Mutating a minibinder against a bacterial ArsR-type protein

The target was a bacterial protein containing an ArsR-type helix-turn-helix (HTH) domain, a fold common among DNA-binding regulators.

Target sequence: MACKPQTKKEMTGELKTILTAMAEIAGPCGCKDIAEKTGLESKAISCQLKSLKTNGYIDSPVRCKYSITAEGKAAL

The starting minibinder, 83 residues long: SPEMERDTRALVNDARELVRENLRLLAGSPKYQRNLRRDLRAAQRFERVIQQGASEDILEDIWGEAMYIIIDVEDLAAEARNQ

Predicted structure:
């Protein structure tokens, strides 16, 4: 299964679900943390994290962990 | 699962090749070399772990780390274009 890059700054339902979960965790989190909160598959979450980071909705304050940005919160 | 192992190995290979390409492309930029070499060592380590037989929990961890490497390298390359 391959990740498909997203080139548009649009919030899909799955992206919104992931971003909402990250806002609720309120701290650096990884794919497993998001999977536990959302029920989504870890591999799908990893792909969407790439899209979210490219669009500026999350950043990576520590290696292998991600946090929602102000722009990400505004996009919810 | 054999599918998960195959997919994870493919992603790690993609990450390793992306790092090697950017080590060559950015050879004149010492600023990026330390981070890229760290990423290369991580990808090589993940290749070895998969080859030795990784549990599904370990494969999930490796998948996330390999995606992190790809994202990290893409960020470094974009920053380098703006230097």
């Amino acid at each position: 299964m391959a990740c498909k890059p997203q080139t548009k700054k649009e919030m899909t339902g799955e992206l919104k679900t992931i971003l909402t979960a990250m806002a609720e965790i309120a701290g650096p989190c990884g794919c497993k943390d998001i999977a536990e909160k959302t029920g989504l598959e870890s591999k799908a979450i990893s792909c969407q994290l790439k899209s979210l980071k490219t669009n500026g909705y999350i950043d990576s304050p520590v290696r292998c962990k991600y946090s929602i940005t102000a722009e990400g919160k505004a996009a919810l | 699962s054999p599918e998960m192992e195959r997919d994870t190995r493919a992603l790690v290979n993609d990450a390793r090749e992306l790092v090697r390409e950017n080590l060559r492309l950015l050879a004149g930029s010492p600023k990026y070399q330390r981070n890229l070499r760290r990423d290369l060592r991580a990808a090589q380590r993940f290749e070895r772990v998969i080859q030795q037989g990784a549990s599904e929990d370990i494969l999930e961890d490796i998948w996330g780390e390999a995606m992190y490497i790809i994202i990290d390298v893409e960020d470094l390359a974009a920053e380098a274009r703006n230097q």

The site on the target was rich in positive charge, with Lys32, Lys43, Lys50 and Lys53 on helices and Arg63 in a loop. The starting binder met it mainly through helix 3, using a mix of acidic and hydrophobic side chains. All structures here were computer models, and effects on binding were predicted from those models rather than measured. Each mutant was made from, and compared with, the best binder so far, called the reference.

1. The mutation p.Tyr68Phe, in helix 3, was predicted to be tolerated, with no clear change, so the starting design remained the reference. Tyrosine had rested against the target's Arg63 and Cys64. Phenylalanine kept both contacts and added target Tyr66, suggesting that the ring could serve this loop without its hydroxyl.

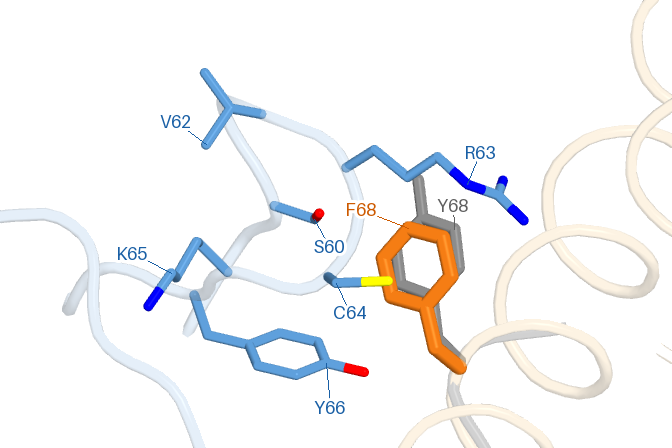
Close-up of p.Tyr68Phe, with the old side chain in gray, the new one in orange and target residues, including Arg63, Cys64 and Tyr66, in blue. These views use one predicted model apiece and draw its polar contacts as dashes; the text goes by what most predictions agree on, which may be fewer bonds.

2. With p.Asp61Trp, also in helix 3, predicted binding was weaker. Aspartate had formed a salt bridge with target Lys32, which a bulky, neutral indole could not reproduce. The mutant could not be placed reliably on the target and was dropped.

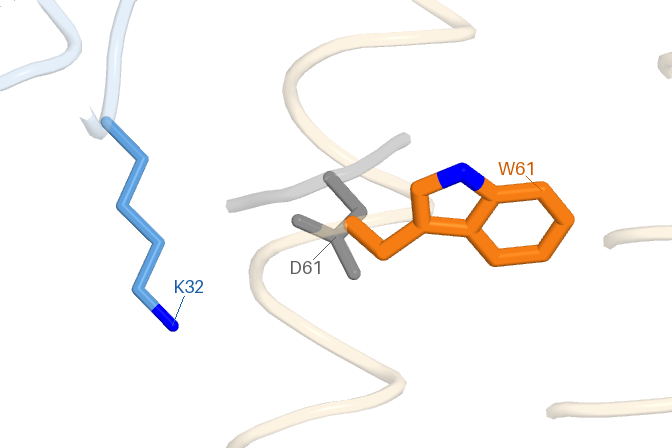
The p.Asp61Trp mutation beside target Lys32.

3. Further along helix 3, p.Glu74Asn gave a predicted loss. Glutamate had paired with the positive charge of target Lys50. Asparagine is polar but shorter and uncharged, so the missing salt bridge was a likely cause, although no dependable model of the complex emerged.

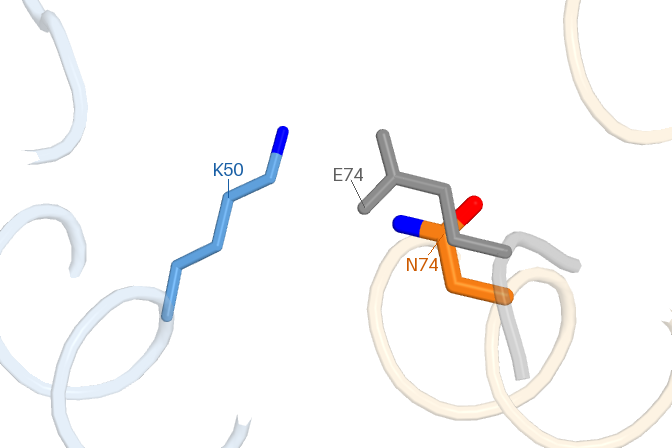
The p.Glu74Asn mutation beside target Lys50.

4. Together, p.Arg38Gln and p.Ile71Ala were predicted to impair binding. The binder's Arg38, in helix 2, had sat near the like charge of target Arg63, while its Ile71, in helix 3, lay against target Lys50 and Lys53. Losing the isoleucine's bulk may have outweighed any relief from repulsion, but the mutant's placement was uncertain and neither mutation was tested alone.

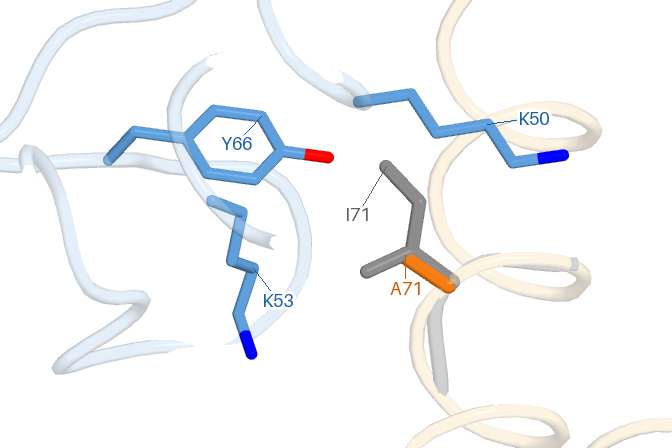
The p.Ile71Ala mutation, laid onto the earlier design's pose, with target Lys50, Lys53 and Tyr66.

5. The mutation p.Glu74Tyr was expected to hurt, and the reference stayed unchanged. Tyrosine offered more reach than asparagine but still no charge for target Lys50, and it yielded no trustworthy bound arrangement. The two results pointed to the carboxylate as the useful feature.

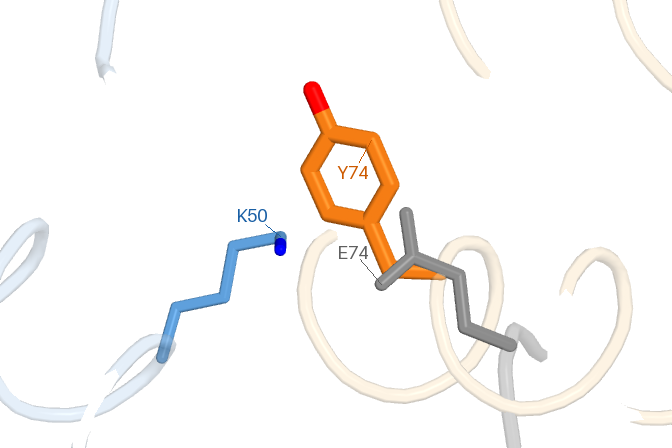
Target Lys50 with the p.Glu74Tyr mutation.

6. Combining p.Ala42Leu in helix 2 with p.Gly64Ser in helix 3 brought a predicted gain, and this mutant became the reference. Leucine, like alanine, only grazed target Arg63. Serine kept glycine's faint contact with target Ser46 and added one with target Cys31. Elsewhere, the binder's Met4 settled against target Lys43, and its Arg38 against target Arg63. A snugger overall fit may explain the gain, which could not be assigned to either mutation.

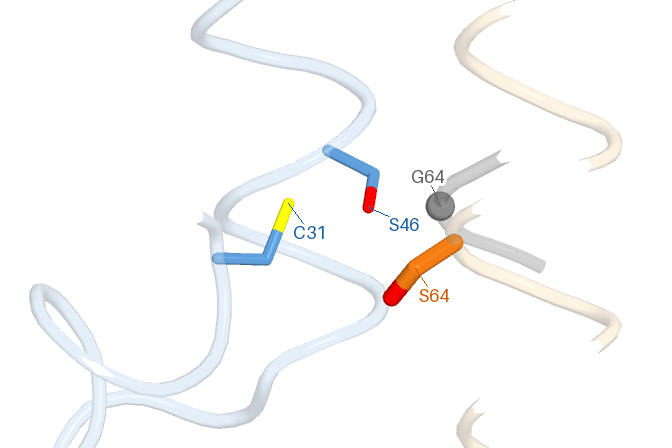
The p.Gly64Ser mutation with target Cys31 and Ser46.

7. The helix 3 pair p.Trp63Lys and p.Arg81Ala was predicted to be severely damaging. Tryptophan had leaned on target Lys43, whereas the arginine had no lasting contact. No reliable complex was found. Putting a positive charge beside a target lysine was the more plausible cause, though the pair left that unproven.

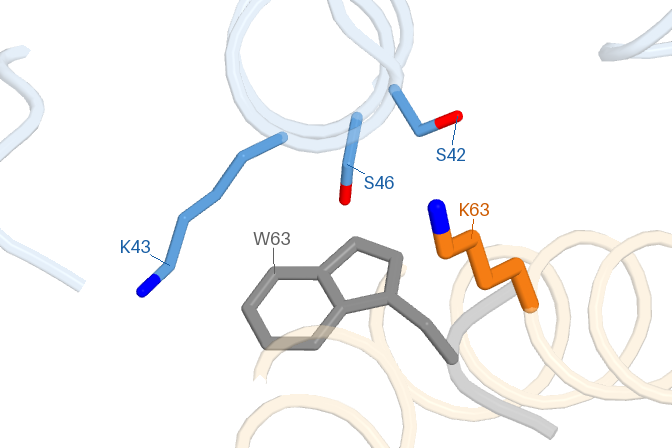
The p.Trp63Lys mutation with target Ser42, Lys43 and Ser46.

8. Predicted binding weakened with p.Ile71Val and p.Glu74Gln. In the reference, isoleucine fitted against the target's Lys50, Lys53 and Tyr66, and glutamate formed a salt bridge to that same Lys50. These conservative swaps trimmed a carbon and removed a charge. Either could have mattered, and the mutant's position on the target was unresolved.

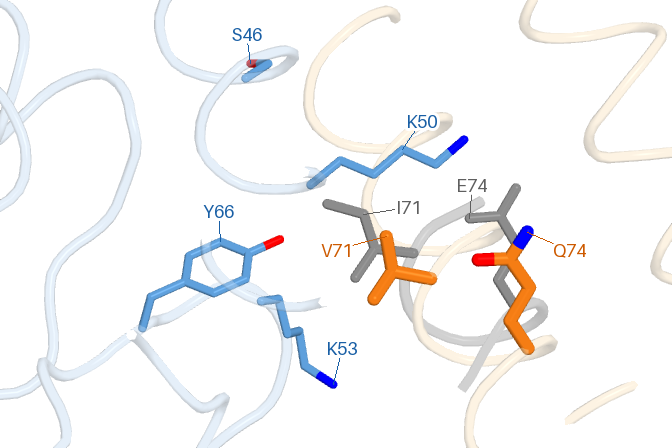
The p.Ile71Val and p.Glu74Gln mutations with target Ser46, Lys50, Lys53 and Tyr66.

9. In helix 2, p.Asp39Asn was predicted to improve binding and was carried into the reference. The aspartate's salt bridge with target Arg63 became a hydrogen bond, and the binder's Asp72 gained a salt bridge to the same arginine. An arginine can engage several partners at once, and a neutral amide here may have freed it to pair with the acid on helix 3.

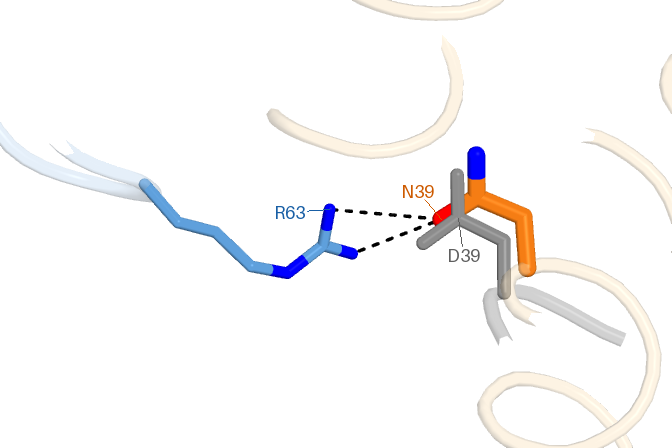
The p.Asp39Asn mutation beside target Arg63.

10. Lengthening a helix 3 acid with p.Asp57Glu left predicted binding about the same, and the change was not kept. Aspartate had only brushed target Lys32, and glutamate made no persistent contact, consistent with a position at the rim of the interface.

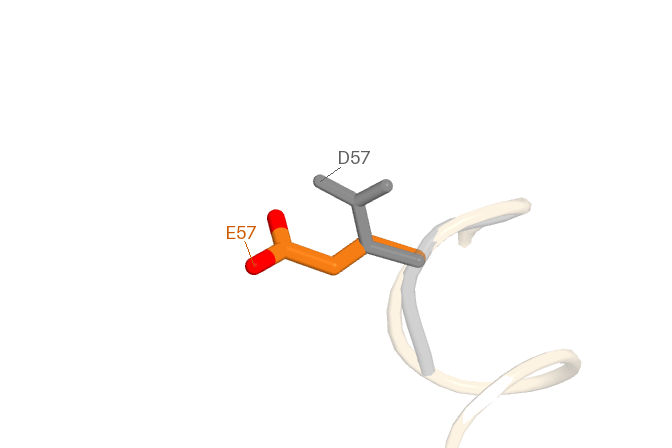
The p.Asp57Glu mutation, with the old binder laid onto the new pose and no target residue close enough to draw.

11. A large predicted loss followed p.Glu60Trp and p.Trp63Glu in helix 3. Position 60 went from skimming target Lys32 to pressing on the target's Cys31, Lys32, Ala35, Ser42 and Ile45. Position 63 gave up target Lys43 and a hydrogen bond to target Ser46, instead meeting target Cys31 and hydrogen bonding to target Ser42. The binder shifted, breaking the links from its Asp7, Asn39 and Asp61 to target Lys43, Arg63 and Lys32, respectively, and bringing its Asp7 near the like charge of target Glu41. New contacts, including a salt bridge from binder Asp57 to target Lys32, apparently could not compensate.

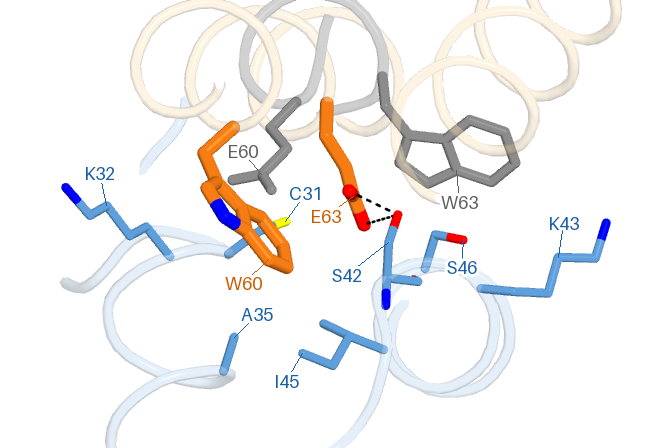
The p.Glu60Trp and p.Trp63Glu mutations among target residues including Cys31, Lys32, Ser42, Lys43 and Ser46.

12. Neutralizing two helix 3 acids with p.Asp72Ala and p.Glu74Gln was predicted to be damaging. Alanine lost the salt bridge to target Arg63, and glutamine kept only a glancing contact with target Lys50. Binder Tyr68 also lost a hydrogen bond to target Ser60. The result fitted a need for negative charge here without separating the two acids' contributions.

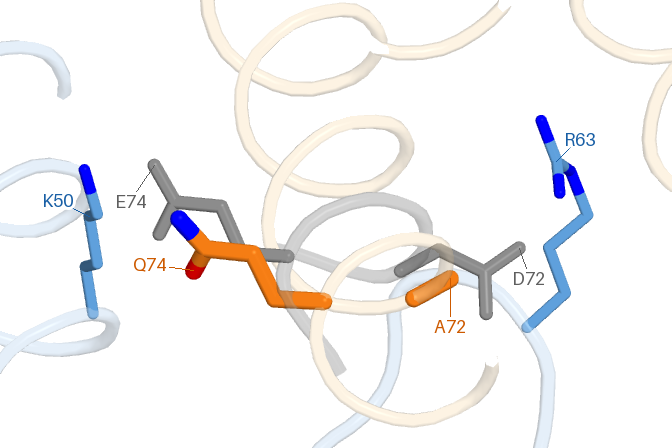
The p.Asp72Ala and p.Glu74Gln mutations with target Arg63 and Lys50.

13. With p.Ser64Val, predicted binding was far weaker. Serine had nestled against target Cys31, whereas valine met target Cys3 in a different binding arrangement. Since glycine and serine had both been accommodated, a branched, nonpolar side chain may have been too bulky for this spot.

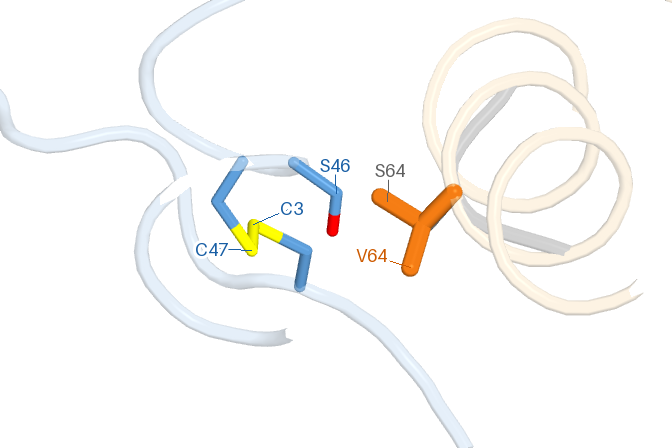
The p.Ser64Val mutation with target Cys3, Ser46 and Cys47, the old binder laid onto the new pose.

14. The helix 3 mutations p.Met67Glu and p.Ile71Glu were expected to hurt badly. Methionine had covered target Ser46 and Cys47, and isoleucine had lain against target Lys50, Lys53 and Tyr66. The mutant had no convincing placement. Acids might seem suited to a lysine-rich site, but these positions probably supplied nonpolar packing, and burying a charge is costly.

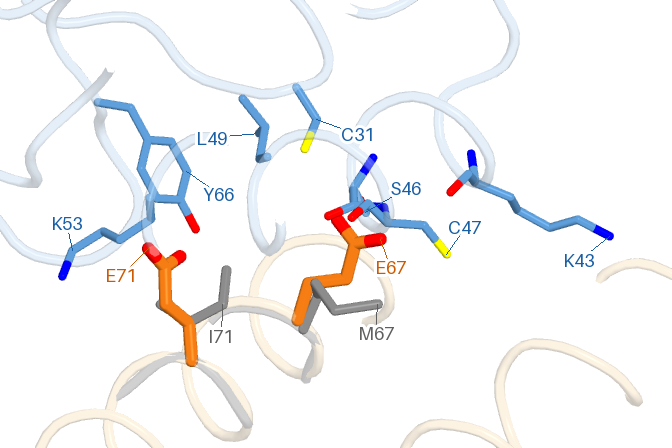
The p.Met67Glu and p.Ile71Glu mutations, laid onto the earlier design's pose, with target residues including Ser46, Cys47, Lys53 and Tyr66.

15. On its own, p.Ile69Met in helix 3 was predicted to impair binding greatly. Isoleucine had made only marginal contact with target Arg63, and methionine held none. The binder shifted, its Asn39 and Tyr68 losing hydrogen bonds to target Arg63 and Ser60, and its Ile71 leaving target Tyr66. The direct contacts at position 69 did not explain that movement.

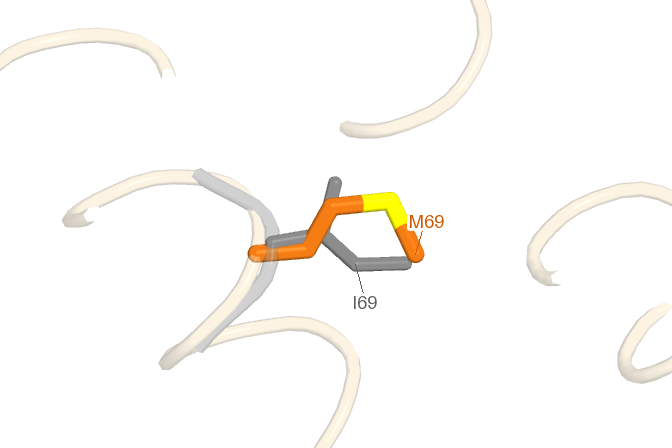
The old binder laid onto the new pose at p.Ile69Met, with no target residue near enough to show.

16. The mutation p.Glu65Leu, in helix 3, produced a predicted loss. Glutamate had rested on target Cys64, but leucine found no stable partner and the binder docked differently. No salt bridge had been seen at this position, so why glutamate was preferred remained unclear.

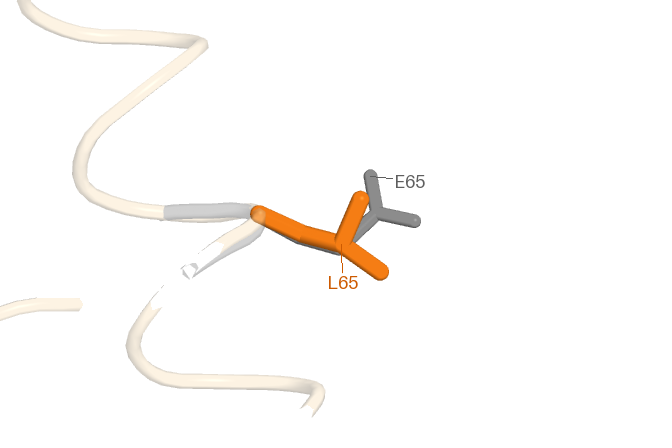
The p.Glu65Leu mutation, with the old binder laid onto the new pose and no target residue within drawing range.

17. Predicted binding fell sharply with p.Asp7Arg in helix 1 and p.Tyr68His in helix 3. Aspartate had formed a salt bridge with target Lys43. Tyrosine had hydrogen bonded to target Ser60 and lain across target Arg63, Cys64 and Tyr66. Charge reversal and a smaller, more polar ring could both have contributed, but no reliable structure showed how.

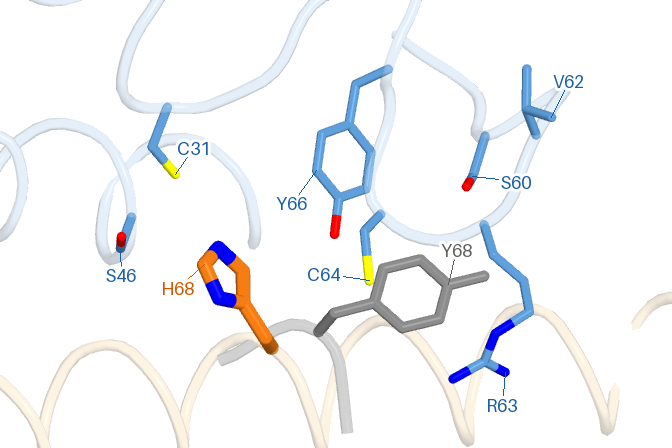
The p.Tyr68His mutation with target residues including Ser60, Arg63, Cys64 and Tyr66.

18. Late in helix 3, p.Asp75Ala was predicted to be damaging, so the reference was still mutant 9. The salt bridge to target Lys53 dwindled to a light touch, and binder Met67 lost contact with target Cys47. This single mutation suggested that the charge pair helped hold the helix in place.

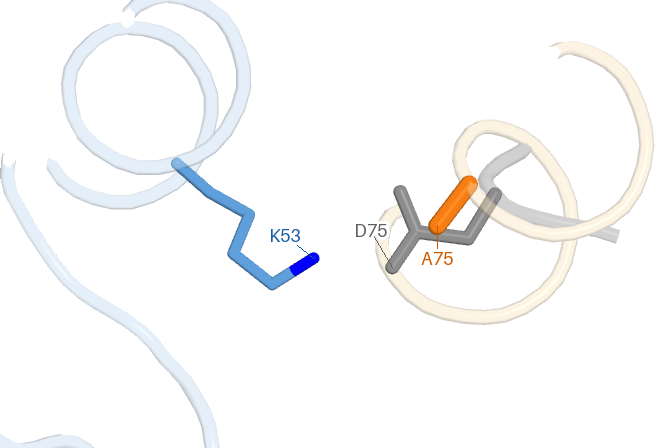
The p.Asp75Ala mutation beside target Lys53.

19. The mutation p.Trp63Phe was predicted to be highly advantageous and gave the new reference. Tryptophan had contacted target Lys43 and hydrogen bonded to target Ser46. Phenylalanine lay against both, along with target Ala2, Cys3 and Cys47. Binder Glu60 also gained contact with target Ser42, while binder Tyr68 lost its hydrogen bond to target Ser60. The smaller ring seemed to fit well enough to outweigh both lost hydrogen bonds.

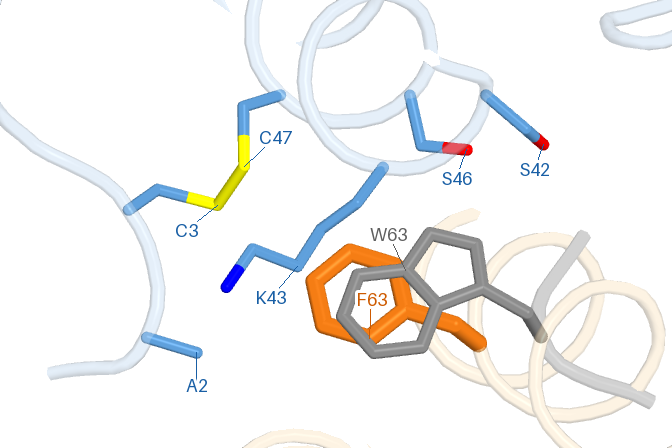
The p.Trp63Phe mutation with target Ala2, Cys3, Ser42, Lys43, Ser46 and Cys47.

The best design overall was mutant 19, which carried p.Asp39Asn, p.Ala42Leu, p.Trp63Phe and p.Gly64Ser. Its predicted binding was far stronger than the starting design's, and its interface was modelled with confidence.

Final sequence: SPEMERDTRALVNDARELVRENLRLLAGSPKYQRNLRRNLRLAQRFERVIQQGASEDILEDIFSEAMYIIIDVEDLAAEARNQ

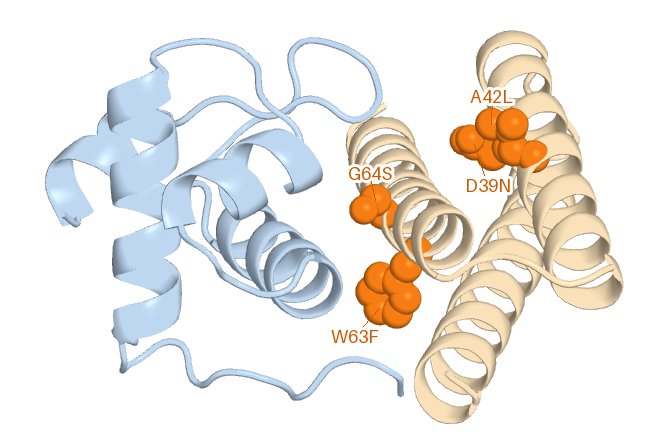
The whole final complex, with the target in pale blue, the binder in pale orange and side chains that differ from the start as orange spheres.

Against this target, the predictions favored a hydrophobic strip along binder helix 3. Phenylalanine was the best side chain tried at position 63, where it reached both a target helix and the target's N-terminus. Binder Met67 and Ile71 continued the strip toward target Lys50 and Lys53, and position 68 accepted tyrosine or phenylalanine against the target's Arg63 loop. Position 64 appeared to need something small, and its serine, introduced together with binder Leu42, ended up hydrogen bonded to target Ser46.

Around that strip, the predictions favored acids matched to particular partners: binder Asp7, Asp61, Asp72, Glu74 and Asp75 with target Lys43, Lys32, Arg63, Lys50 and Lys53, respectively. Single mutations supported positions 61, 74 and 75, while 7 and 72 were changed only in double mutants. At binder position 39, neutral asparagine did better than the acid. The predictions argued against removing the matched acids, putting charge into the hydrophobic strip, shrinking Ile71 or placing valine at position 64. They also favored keeping the binder's Glu65 and Ile69, where the replacements tried moved the whole binder despite those residues' modest contacts.